# Side-chain variants of a minibinder against MntR

The target is the transcriptional regulator MntR from Spirochaetales.

Target sequence: MGIRTTMSQEDYLETILDLSSKSPEVKSVDVARIRSVSRASVNKALSGLVEAGFVEHEPYSKITLTKKGKKIAKEIRERHDLLAKFLVDVLKVDPKIADDEACRMEHVISVDTTKKLYNYLKSIK

Starting binder sequence: GMPYLSPAERRRERRRLERRARRLIPRRKRALRRFRRAMRRSAAAGNTDPRLLRAYDRAERRLVGVVLQLIDTYRQLGEIAEQDAAD

All structures and binding outcomes here are computed predictions, and none comes from an experiment.

## Contacts around target Leu91 and Glu101

The first trial changes Leu70 to Met in the binder's second helix, where the leucine rests against target Leu91. The variant is predicted to perform worse against the target than the starting sequence, which remains the working design. It has no reliably modelled binding position, so contacts cannot explain the loss, though flexible methionine may fit less snugly than branched leucine.

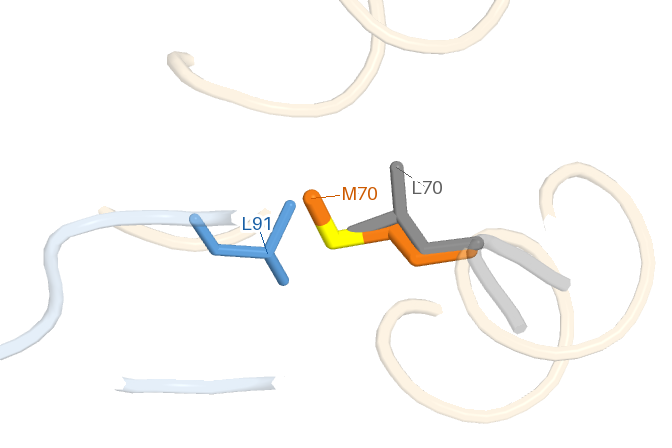
Leu70 to Met beside target Leu91, with the old side chain in gray, the new one in orange and the target in blue. Here and below, any dashes link polar atoms that lie close in one sampled model; only those that persist from model to model count as bonds in the text.

In the binder's first helix, Leu32 lies against target Ile97 and Glu101, and the next mutation is Leu32 to Ser. The predicted effect on affinity is strongly beneficial, and this variant becomes the working design. Ser32 hydrogen-bonds to Glu101, and binder Val67 gains contact with target Leu87. A small hydroxyl group probably suits the charged carboxylate better than a bulky hydrocarbon does.

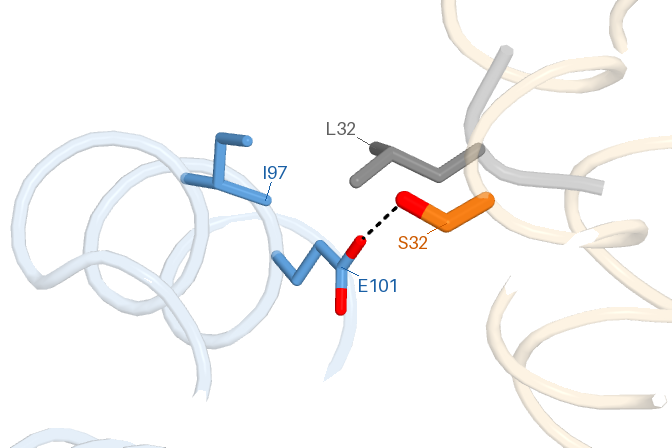
Leu32 to Ser, with target Ile97 and Glu101.

## The surface around target Phe86

Binder Tyr74, in the second helix, touches target Phe86, Val90, Leu91 and Tyr120. If Tyr74 to Leu is applied, binding is expected to fall sharply. Leucine reaches only Phe86 and Tyr120, and binder Arg28, Val67 and Arg75 lose their packing against target Val93, Leu87 and Lys116, respectively. The smaller side chain apparently cannot span this hydrophobic patch.

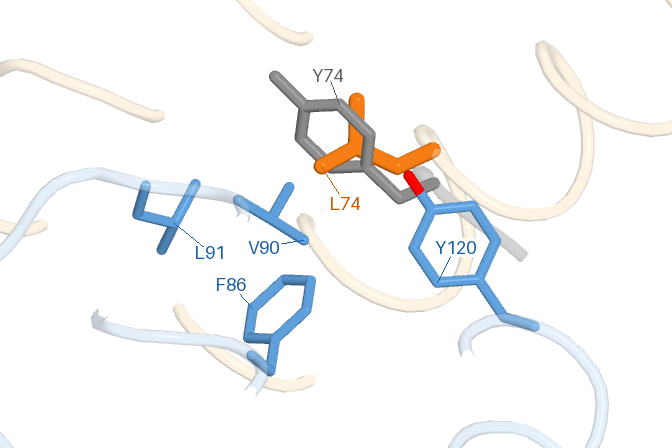
Tyr74 to Leu, with target Phe86, Val90, Leu91 and Tyr120.

One helical turn away, Ile71 to Arg replaces a binder side chain that meets target Phe86 and Leu117. The prediction classes this mutation as strongly affinity-lowering. The variant cannot be placed on the target with confidence, plausibly because burying a charge among nonpolar residues is costly.

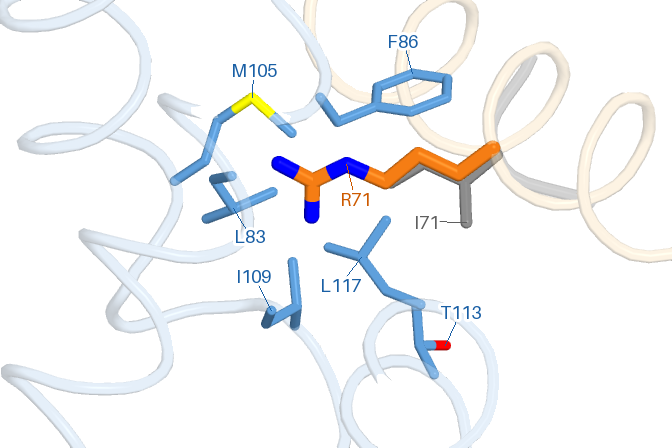
Ile71 to Arg, overlaid on the working design's pose, with target Leu83, Phe86, Met105, Ile109, Thr113 and Leu117.

## Partners of target Glu101 and Leu117

Arg28 to Met alters a residue of the binder's first helix that touches target Val93 and forms a salt bridge with Glu101. With methionine in place, computed binding is much weaker than for the working design. No dependable bound arrangement emerges. Methionine retains a long side chain but has no charge, so loss of the salt bridge is a likely cause.

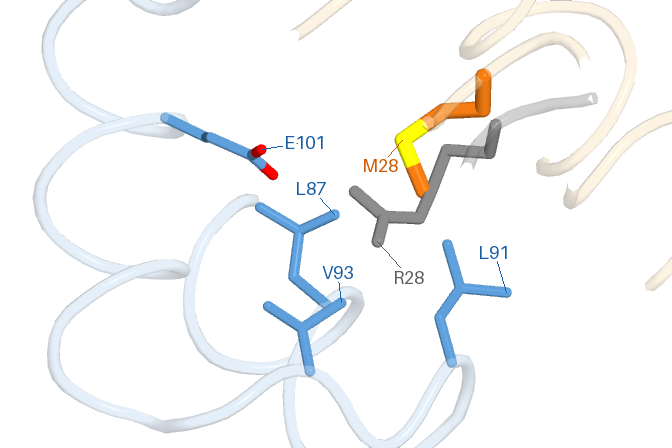
Arg28 to Met, with target Leu87, Leu91, Val93 and Glu101.

Binder Leu63 meets target Glu101 from the second helix, and this trial changes Leu63 to Gln. By the model's reckoning, the variant is a weaker binder than the working design. Glutamine keeps the contact and adds a hydrogen bond to Glu101, but binder Val67 parts from target Leu87. The new bond may not repay the lost packing and the cost of stripping water from an amide.

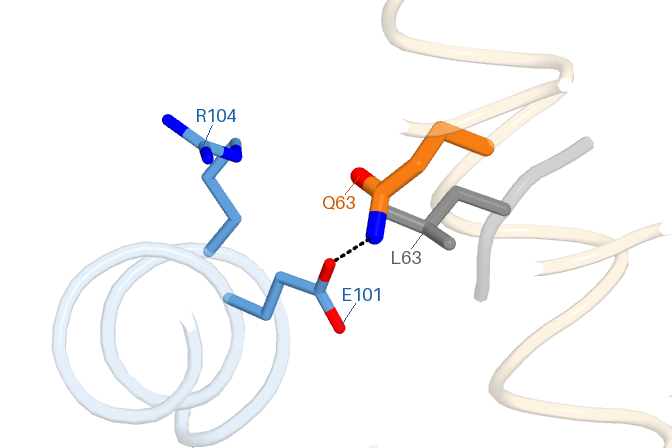
Leu63 to Gln, with target Glu101 and Arg104.

Ile71 to Asn returns to the binder residue that sits against target Phe86 and Leu117. This variant is predicted to perform far worse than the working design. Its placement on the target is uncertain, but a short polar amide is presumably a poor substitute for isoleucine on a hydrophobic surface.

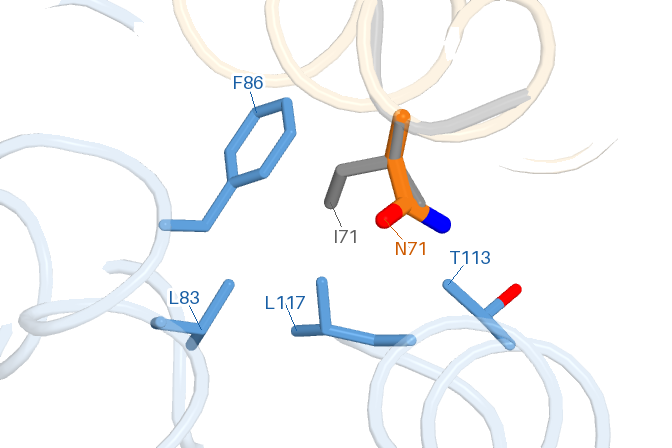
Ile71 to Asn, overlaid on the working design's pose, with target Leu83, Phe86, Thr113 and Leu117.

## Along target Arg104 and Met105

Glu60, in the binder's second helix, only grazes target Arg104 in the working design. For Glu60 to Lys, the computed effect on affinity is strongly detrimental. Lysine makes only glancing contact with target Met7 and Arg104. Packing explains little here, and the likelier cause is that reversing the charge turns attraction to Arg104 into repulsion.

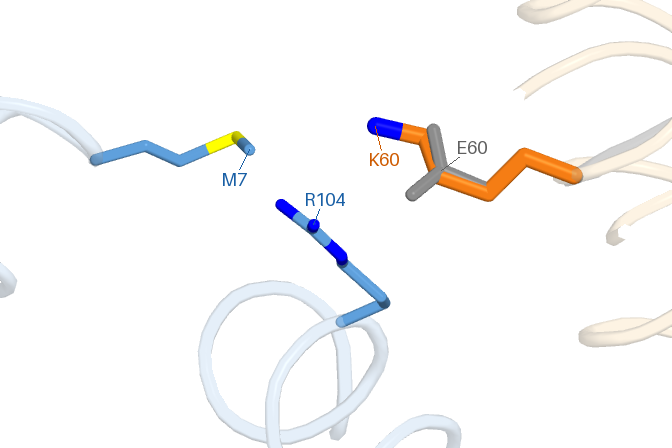
Glu60 to Lys, with target Met7 and Arg104.

Binder Phe35 leans on target Arg104 from the first helix. If Phe35 to Tyr is applied, predicted binding stays about level. Tyrosine hydrogen-bonds to target Asp100 in place of the Arg104 contact, which may be an even exchange. The working design keeps phenylalanine.

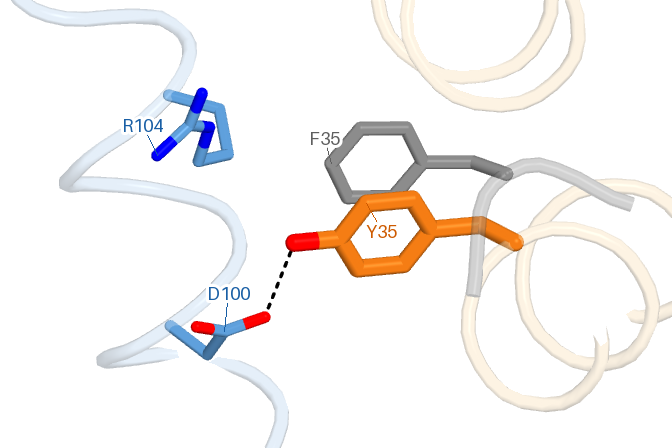
Phe35 to Tyr, with target Asp100 and Arg104.

Val64 to Tyr enlarges a residue of the binder's second helix that contacts target Met105 and Val108. The mutation is predicted to be affinity-preserving and is not carried forward. Tyrosine keeps both contacts and also reaches target Ile109, suggesting that there is room for a ring but little to gain from one.

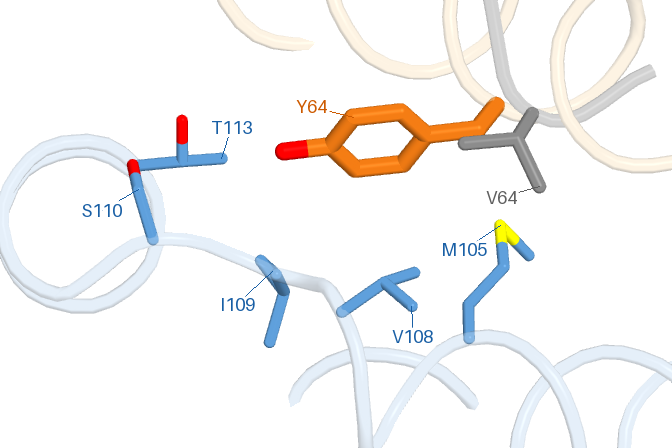
Val64 to Tyr, with target Met105, Val108, Ile109, Ser110 and Thr113.

## Binder tyrosines facing target Tyr120 and Arg104

Tyr74 to Arg replaces the binder ring that lies across target Phe86, Val90, Leu91 and Tyr120. With arginine in place, modelled binding is far weaker than for the working design. The bound geometry is unresolved. Arginine is long, but its charge probably suits this largely nonpolar patch poorly.

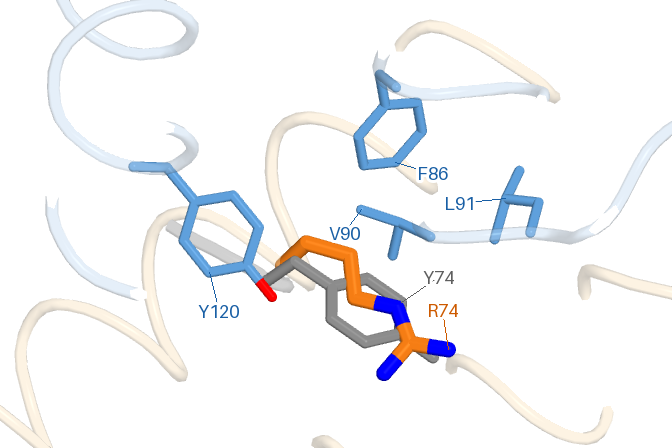
Tyr74 to Arg, with target Phe86, Val90, Leu91 and Tyr120.

Tyr56, in the binder's second helix, hydrogen-bonds to target Arg104. The model rates the Tyr56 to Arg variant about as good a binder as the working design, which stays unchanged. Arg56 has no persistent contact with the target, so the original hydrogen bond seems to contribute little.

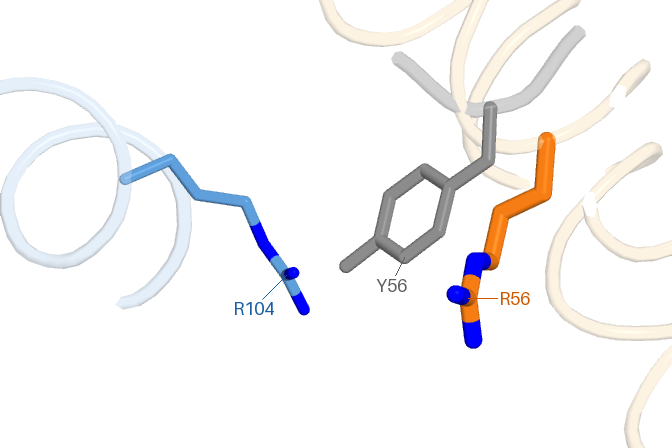
Tyr56 to Arg, with target Arg104.

Tyr74 to Phe removes the hydroxyl from the binder ring that contacts target Phe86, Val90, Leu91 and Tyr120. The variant is predicted to perform on par with the working design, and tyrosine is retained. Phenylalanine keeps the same contacts. Together with the leucine and arginine variants, this suggests that the aromatic ring matters and the hydroxyl is dispensable.

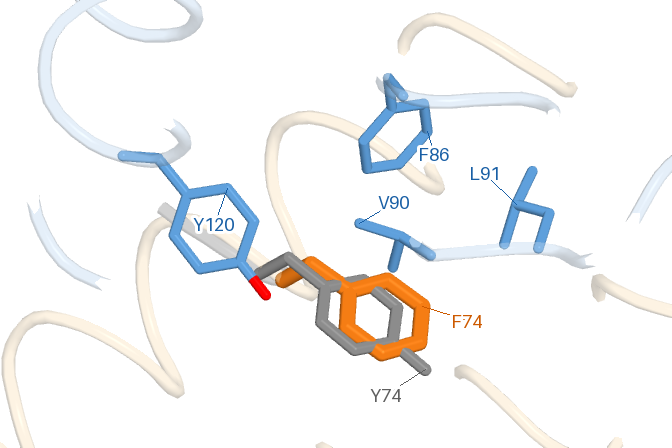
Tyr74 to Phe, with target Phe86, Val90, Leu91 and Tyr120.

## The second helix beside target Lys116 and Leu91

Binder Arg75 lies against target Lys116, and both are positively charged. For Arg75 to Ile, the expected effect on affinity is beneficial, and the mutation joins Ser32 in the working design. Isoleucine contacts target Lys116 and Leu117, while binder Val64 gains contact with target Arg104 and binder Leu68 with target Met105. Relief of charge repulsion and added nonpolar packing probably both contribute.

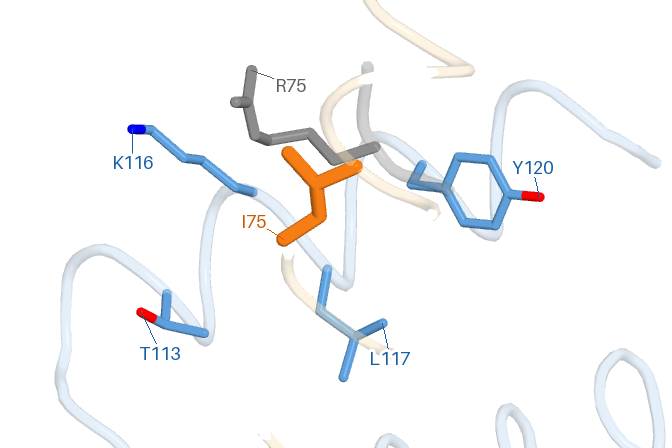
Arg75 to Ile, with target Thr113, Lys116, Leu117 and Tyr120.

Binder Leu70 now touches target Phe86 and Leu91. If Leu70 to Tyr is applied, binding is predicted to drop below that of the working design. Tyrosine keeps both contacts and binder Glu60 gains a salt bridge with target Arg104, but binder Tyr74 loses contact with target Leu91. The larger ring may crowd its neighbour, and the methionine result also points to a preference for leucine's shape.

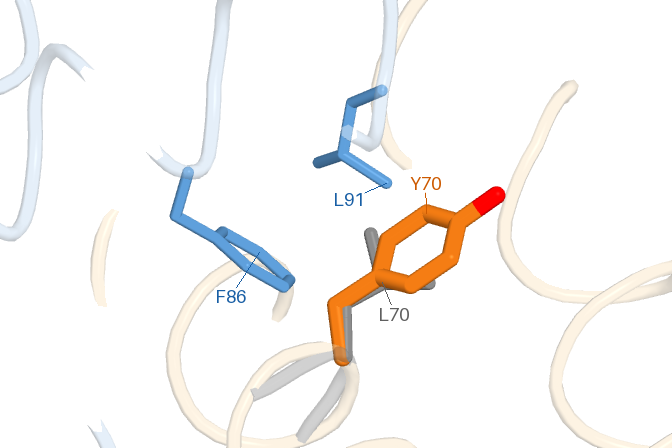
Leu70 to Tyr, with target Phe86 and Leu91.

## The first helix beside target Ile97

Arg36 to Leu changes a binder residue that only brushes target Ile97 and Glu101. The prediction classes it as affinity-preserving, and it is not adopted. Leucine makes no lasting target contact, as might be expected at the rim of an interface. A salt bridge appears between binder Glu60 and target Arg104 without evident net benefit.

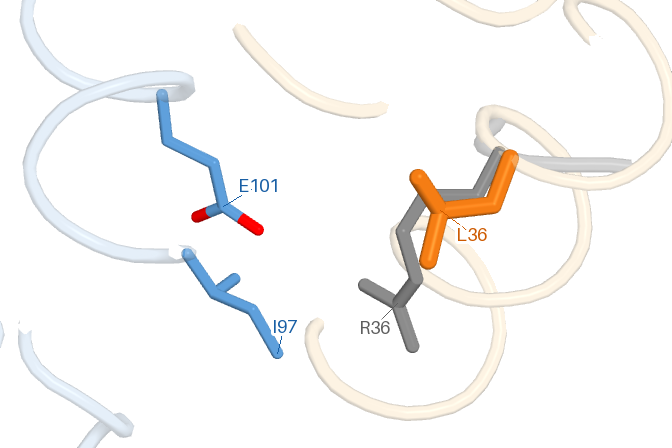
Arg36 to Leu, with target Ile97 and Glu101.

Arg36 to Phe replaces the same binder arginine, with its light contact on target Ile97 and Glu101. With phenylalanine in place, computed binding is about the same as for the working design, so arginine stays. The ring settles against target Ile97 and Asp100, contacts that may be too exposed to add much.

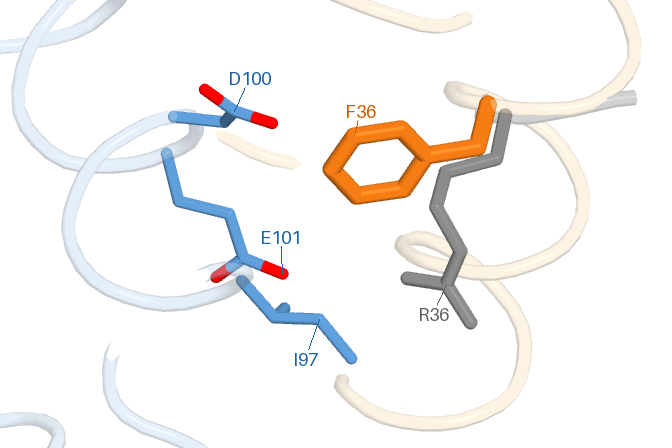
Arg36 to Phe, with target Ile97, Asp100 and Glu101.

## The interface as a whole

The best design in the series carries Leu32 to Ser and Arg75 to Ile, and is predicted to bind far better than the starting sequence, with a confidently modelled interface.

Final binder sequence: GMPYLSPAERRRERRRLERRARRLIPRRKRASRRFRRAMRRSAAAGNTDPRLLRAYDRAERRLVGVVLQLIDTYIQLGEIAEQDAAD

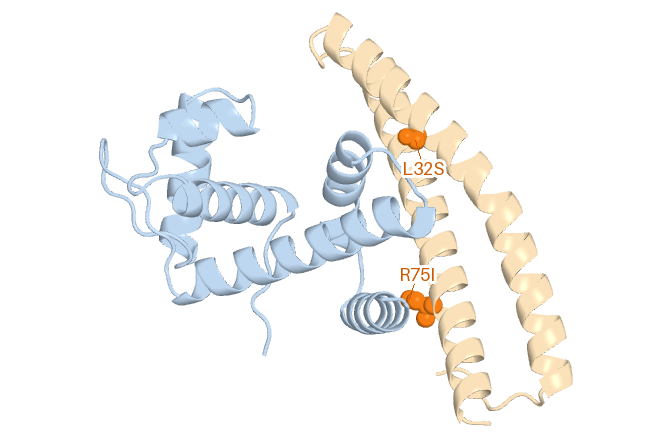
The final complex, with the target in pale blue, the binder in pale orange and the changed side chains, Ser32 and Ile75, as orange spheres.

The predictions favor a binder whose second helix covers target Phe86, Val90, Leu91, Leu117 and Tyr120 with hydrophobic side chains: leucine at 70, isoleucine at 71 and 75, and tyrosine or phenylalanine at 74. Binder Val64, Val67 and Leu68 extend this face over target Met105. Around target Glu101, the favored binder residues are Arg28 for a salt bridge, the small polar Ser32 for a hydrogen bond and Leu63 for packing, with the acidic Glu60 near target Arg104. Binder positions 35, 36, 56 and 64 tolerate the substitutions tried, without predicted gain.

The predictions disfavor polar or charged residues at binder position 71, leucine or arginine at 74, methionine or tyrosine at 70, glutamine at 63, leucine at 32 and loss of the charge at 28. They also argue against positive charge at binder positions 60 and 75, which face the target's own Arg104 and Lys116.